A helical minibinder against a DUF4160 protein

The starting design was a 69-residue minibinder that laid its second and third helices against a DUF4160 domain-containing protein from Caulobacteraceae. All structures and changes in binding described here were computed, not measured.

Target sequence: MNVHQPRPDTPLEEEDFFDMANLRPKSTGLPMTVWVSHRGRARHDARVKVCRTPGDRMDVDDLAVVGIRPTATLIDGPLDPASLKLIQRWIALNESVLIGYWNGDLDTAEMIQGLEPL

Starting binder: QRRRRRREEGMSPAERAVLREYRRLVREVRRLKAQPNKDAATEQRIDLLQNVITQLLDILQVFKIQRQQ

The binder's second helix reached target F18 and V60 with hydrophobic side chains, and target E14, D59 and D61 with basic ones. Its third helix ran from the target loop carrying R57 and M58, past W35 and N22, to D107 and T108. Each mutant was made from, and compared with, the best design so far, the incumbent.

The first mutant combined V26Y and Q61Y. In the binder, V26 had rested on target V60, while Q61 lay against target A21 and hydrogen-bonded to N22. Predicted binding was greatly reduced. No reliable pose emerged, so it is only an inference that one or both tyrosines were too bulky.

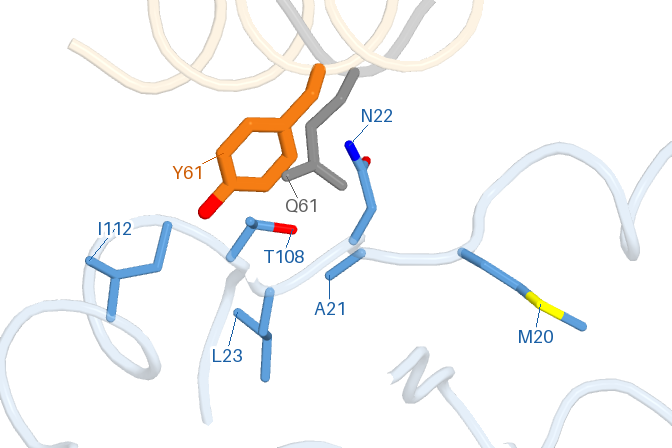
Q61Y near target A21, N22 and T108, with the old side chain gray, the new one orange and target residues blue. Each close-up shows one of several predicted models, with close polar atoms joined by dashes; the text follows the consensus of the predictions, so the two can differ.

Next came R30K, T54Y, L57Y and K64Q. Binder R30 had paired with target E14 and D61, T54 and L57 had shared target M58, and K64 had bonded to the backbone of target D19 and M20. The set was computed to be highly unfavorable. The binder could not be placed with confidence; two new rings may have crowded target M58.

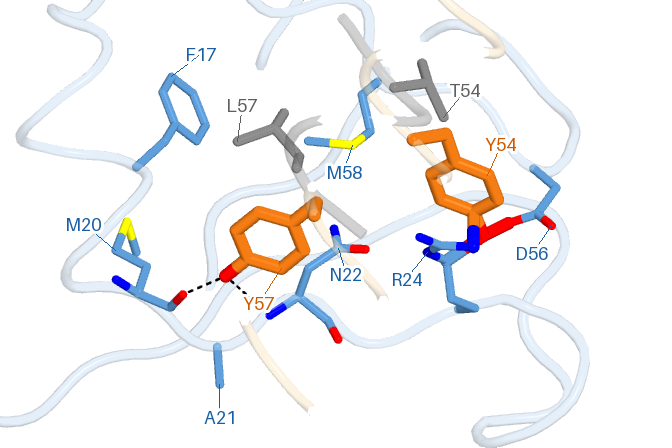
L57Y and T54Y beside target F17, N22 and M58.

M11Y, R30H, Q50R and Q68L changed residues that touched, respectively, target F18, the E14 and D61 pair, R57 and D59, and D107 and T108. Predicted affinity decreased. Y11 still met target F18, but H30 lost the salt bridges and L68 the hydrogen bonds. R50 paired with target D61 at the price of approaching the positive target R57. Any of these costs could have contributed.

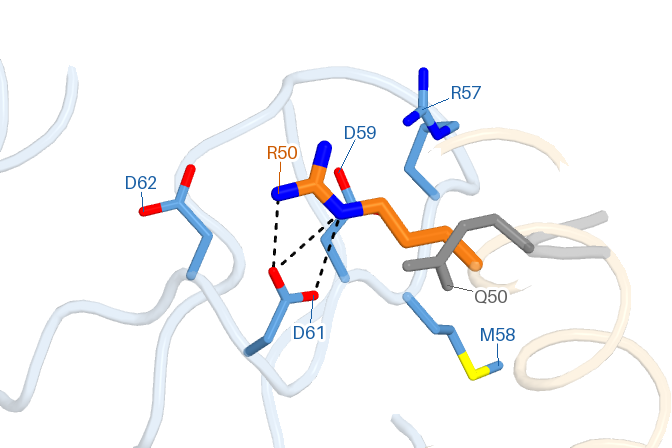
Q50R among target R57, D59 and D61.

L19A shortened a second-helix leucine that leaned on target F18. Predicted binding was essentially unchanged, and the starting design stayed. Alanine still reached the ring, suggesting that this contact needed little bulk.

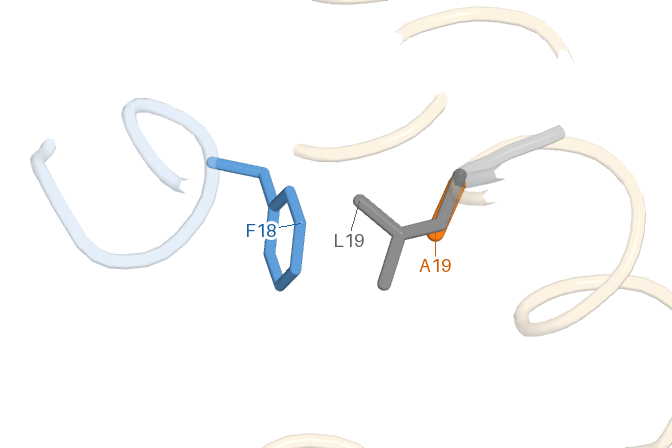
L19A beside target F18.

Y22F, V26L, D47E and Q68E were made together. Binder Y22 had grazed target E14, F17, F18 and V60, and V26 had touched V60. D47 had paired with target R57, and Q68 had hydrogen-bonded to target T108. Predicted binding improved, and this became the incumbent. F22 settled against target E14 and F17, L26 added target E14, and E47 kept the salt bridge. E68 held both the side chain and backbone of target T108 despite the acidic D107 next door. Closer packing could explain the gain, as could a carboxylate suited to the start of a target helix.

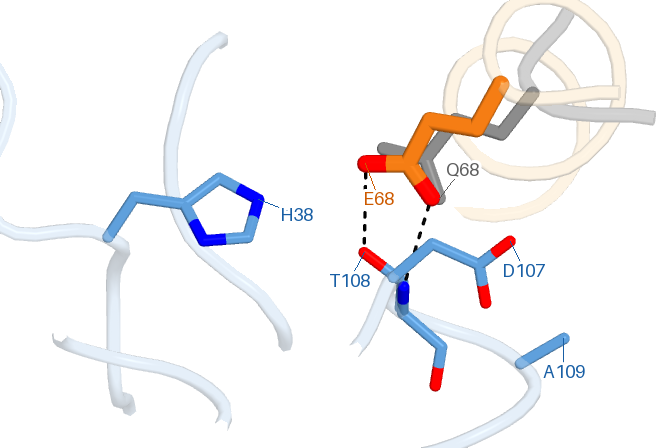
Q68E near target D107, T108 and A109.

Q61M and E68D altered the binder's hydrogen-bonding partners for target N22 and T108. The pair was computed to be unfavorable. M61 retained only target A21, and the shorter D68 reached the side chain of target T108 but not its backbone. Either lost backbone bond might have mattered.

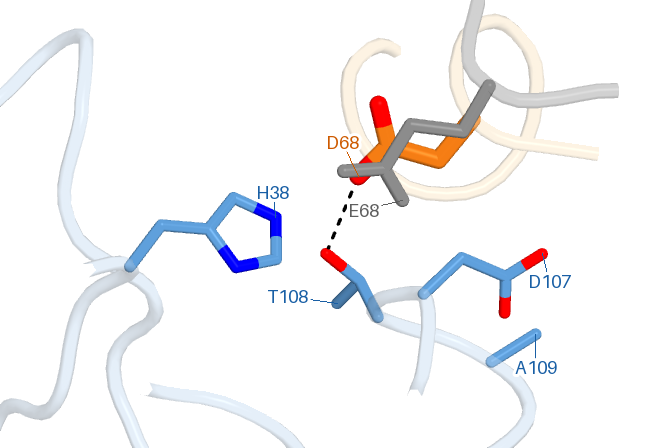
E68D beside target D107 and T108.

R27K, E47K, L57T and E68R replaced residues contacting target E14, R57, M58 and T108, respectively. Predicted affinity decreased sharply. Both lysines lost their predecessors' salt bridges, and T57 brought a polar group against target W35 and M58 while bonding to R24. R68 paired with target D107 but released T108. The new polar contacts apparently could not repay the losses.

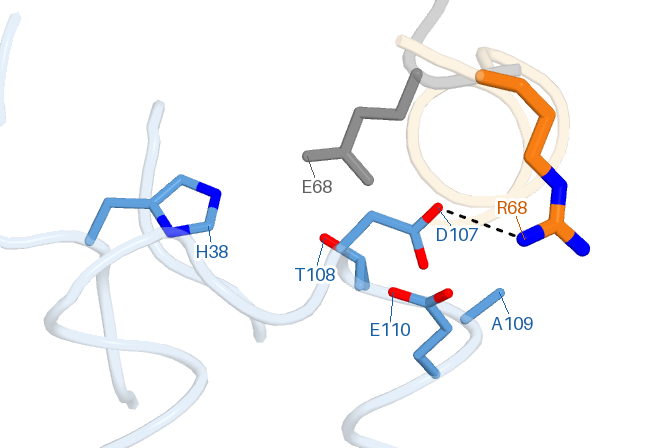
E68R near target D107, T108 and E110.

L26V and E47D restored two starting residues, one facing target E14 and V60, the other target R57. Predicted binding hardly moved, so the incumbent kept L26 and E47. The shorter side chains reached the same partners, which points to Y22F, Q68E or both as the source of the earlier gain.

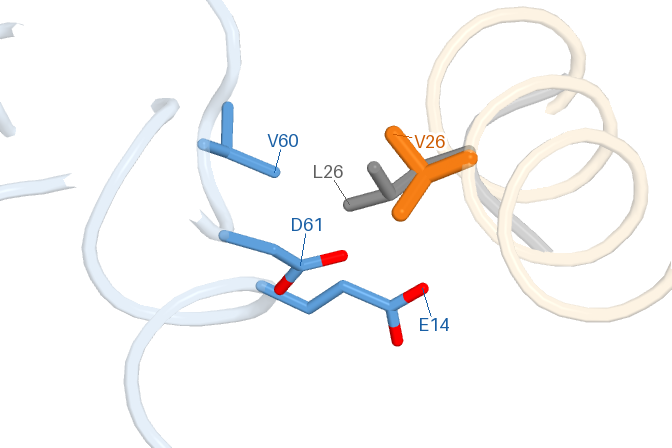
L26V near target E14, V60 and D61.

In the following mutant, L57M changed a leucine lying on target M58, and E68S changed the glutamate bonded to target T108. Predicted binding was reduced. M57 spread across target F17, W35, M58 and V60, whereas S68 merely touched target D107. Losing the T108 bonds may have outweighed the broader packing, though methionine was not tested alone.

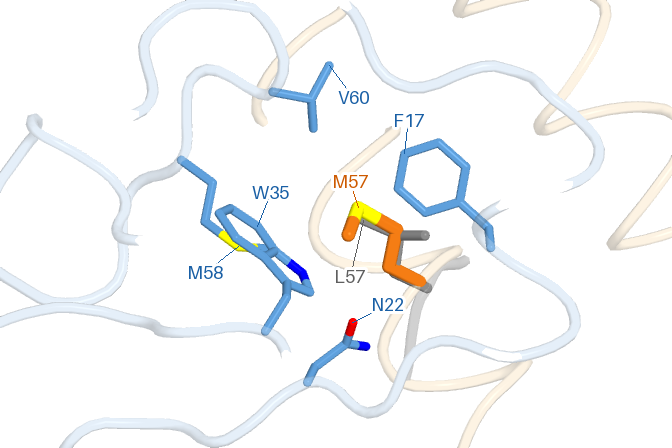
L57M among target F17, W35, M58 and V60.

K64M replaced a lysine that only skimmed the target around D19 and M20, and came with E68D opposite target T108. Predicted affinity decreased. M64 lay against target D19, M20 and T108, but D68 again missed the T108 backbone, adding to the suspicion that reach mattered at binder position 68.

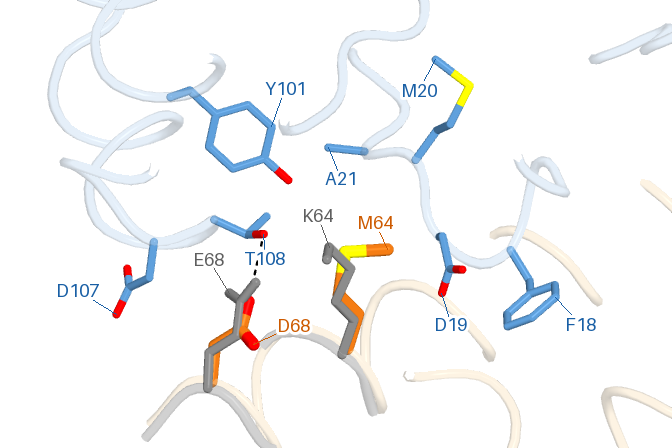
K64M and E68D near target D19, M20, D107 and T108.

I65S, on its own, changed the third-helix isoleucine resting on target T108. It was computed to be strongly unfavorable. Serine scarcely reached the threonine, so this modest-looking hydrophobic contact probably anchored that end of the helix.

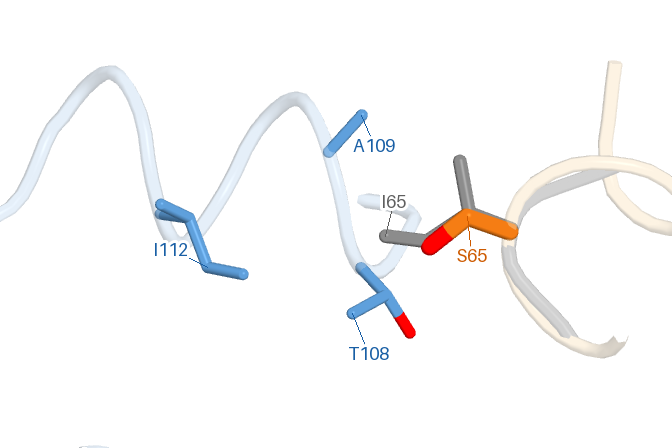
I65S beside target T108, A109 and I112.

D58I exchanged a third-helix aspartate that formed a salt bridge with target R24. Predicted affinity increased, making this the incumbent. I58 nestled against target R24 and M58, and neighboring binder L57 regained target W35. An arginine offers a nonpolar stem as well as a charge, and covering it and the methionine was plausibly worth more than the ion pair.

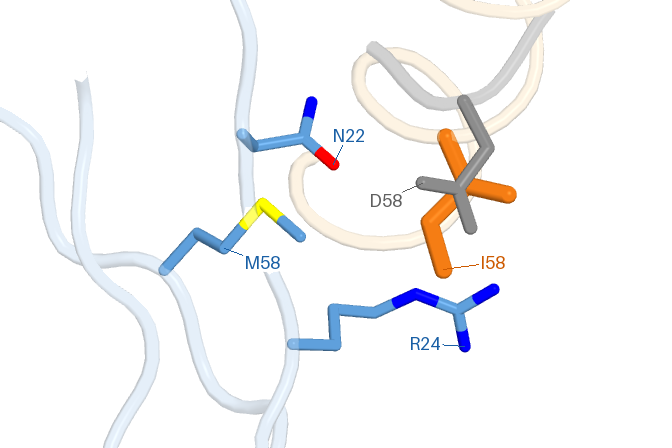
D58I near target N22, R24 and M58.

R6E, L25A, Q50L and I58D followed. Binder R6 and L25 had no lasting contact with the target, Q50 lay on target R57 and D59, and I58 on target R24 and M58. Predicted binding was reduced. L50 kept only target D59, while D58 recovered its salt bridge. Undoing the isoleucine likely explains at least part of the decline.

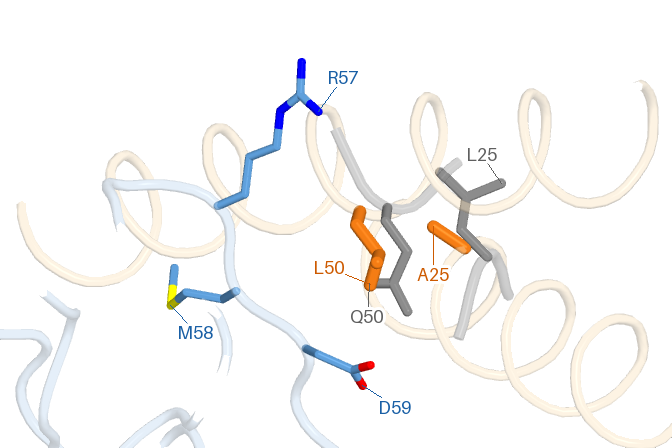
Q50L and L25A, with target R57, M58 and D59.

L19I reshaped the binder leucine touching target F18. Predicted affinity stayed about level, and the mutation was not kept. Isoleucine met the same ring, consistent with a tolerant position.

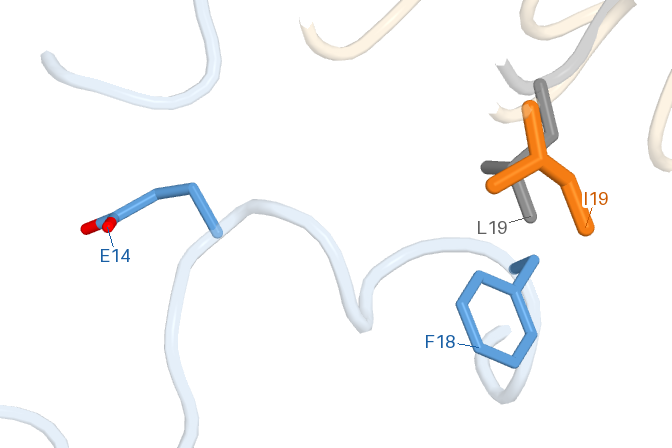
L19I beside target E14 and F18.

K64R put a larger basic group in place of the lysine loosely approaching target F18, D19 and M20. The change was computed to be unfavorable. R64 gained a hydrogen bond to the backbone of target M20, while binder I58 slipped off target M58. With other contacts also gained, the structure gave no clear explanation.

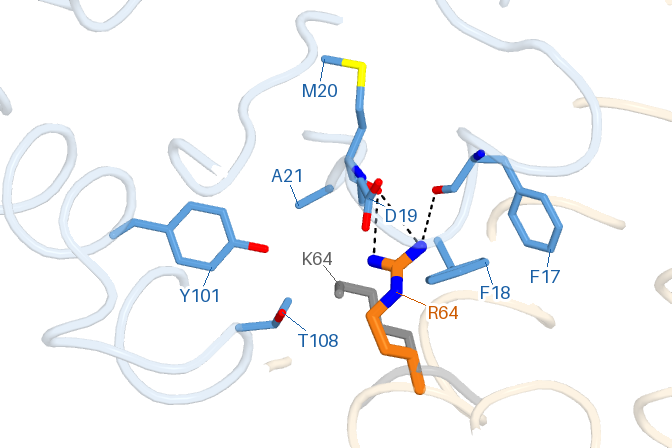
K64R among target F18, D19, M20 and Y101.

R2E reversed a first-helix charge that had no stable partner on the target. Predicted binding was effectively unchanged, and the incumbent stood. The glutamate found no partner either, presumably why it mattered so little.

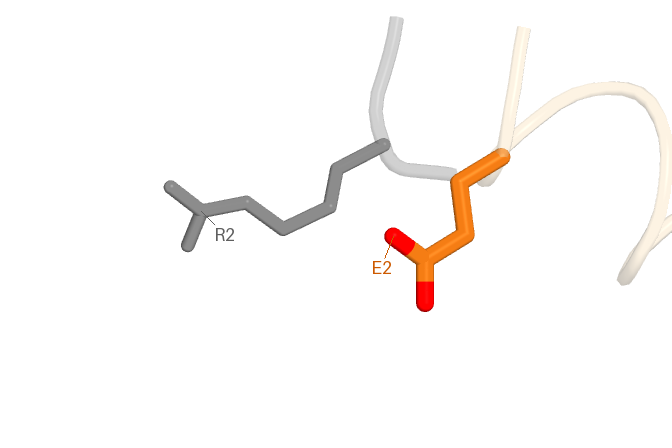
R2E, with the old binder laid onto the new pose and no target residue close enough to draw.

E68K reversed the charge of the glutamate that sat beside target D107 and bonded to T108. Predicted affinity decreased. Lysine only brushed target D107 and made neither T108 bond. This single mutation suggested that accepting those hydrogen bonds counted for more than complementing the nearby charge.

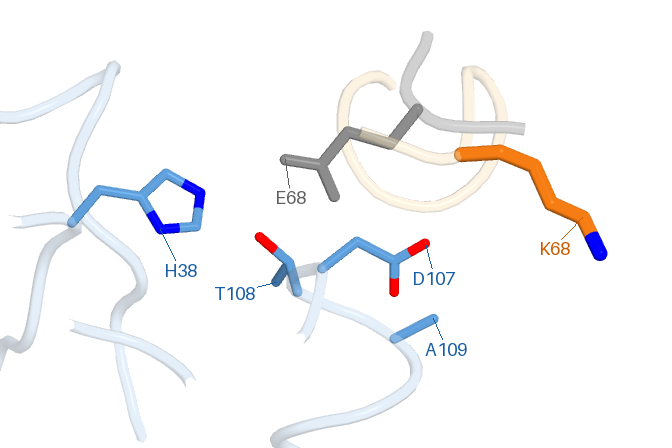
E68K near target D107, T108 and A109.

R3E and Q61W changed an arginine in glancing contact with target R41 and the glutamine bonded to target N22. Predicted binding was severely reduced. E3 made no persistent contact. W61 touched target A21, N22, T108 and I112 but lost the hydrogen bonds, and binder I65 came away from target T108. The indole may have displaced that important isoleucine, although R3E could also have contributed.

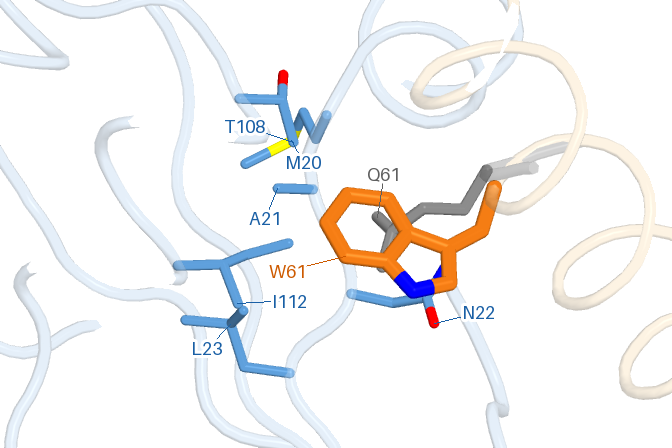
Q61W among target A21, N22, T108 and I112.

L19A returned alongside V29L; binder L19 had touched target F18, and V29 had lacked a regular partner. The combination was computed to be favorable and became the incumbent. A19 kept its contact, and L29 just grazed target V60. Farther away, binder R3 and R4 formed salt bridges with target D16 and E14, while K33 lost target D59. A small shift may have brought the first helix toward the acidic patch. L19A alone had been neutral in the starting design and V29L was never isolated, so neither can take sole credit.

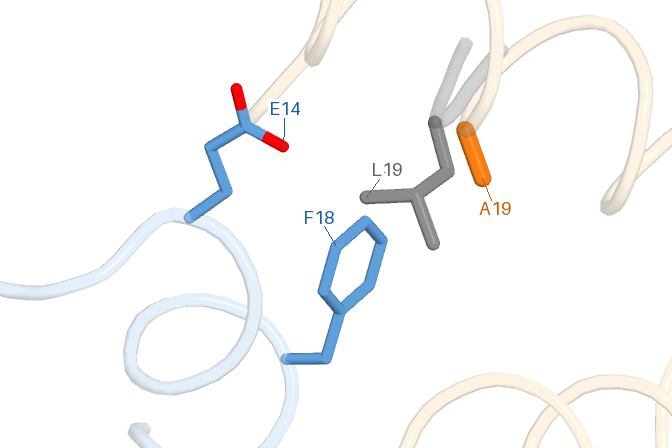
L19A near target E14 and F18.

That mutant was the best overall, with predicted binding greatly improved over the start and a confidently modelled interface. It carried L19A, Y22F, V26L, V29L, D47E, D58I and Q68E.

Final binder: QRRRRRREEGMSPAERAVAREFRRLLRELRRLKAQPNKDAATEQRIELLQNVITQLLIILQVFKIQREQ

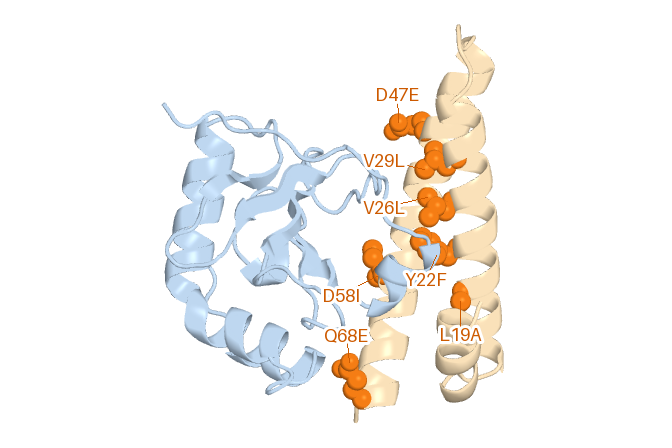
The final complex, with the target pale blue, the binder pale orange and side chains that differ from the start as orange spheres.

The predictions favor a third helix that combines hydrophobic packing with well-placed hydrogen bonds. Single mutations give the firmest evidence: isoleucine at binder position 65 against target T108, isoleucine over aspartate at 58 against target R24, lysine over arginine at 64, and glutamate over lysine at 68. Combined mutants suggest that position 68 needs an acceptor long enough to reach the target T108 backbone. They also support keeping binder Q61 for target N22, L57 for target W35 and M58, and T54 and Q50 for the target loop from R57 to D59.

Elsewhere, the models favor binder F22 over target F17 and F18, an acid at 47 opposite target R57, and arginines along the first two helices facing the target's acidic stretch from E13 to D19 and its D61. Binder positions 19 and 26 tolerate different aliphatic side chains. The predictions argue against a small polar residue at 65 and against trading the bonds at 68 for a positive charge. Less certainly, because these always came with other mutations, they also argue against large aromatics at 26, 54, 57 and 61.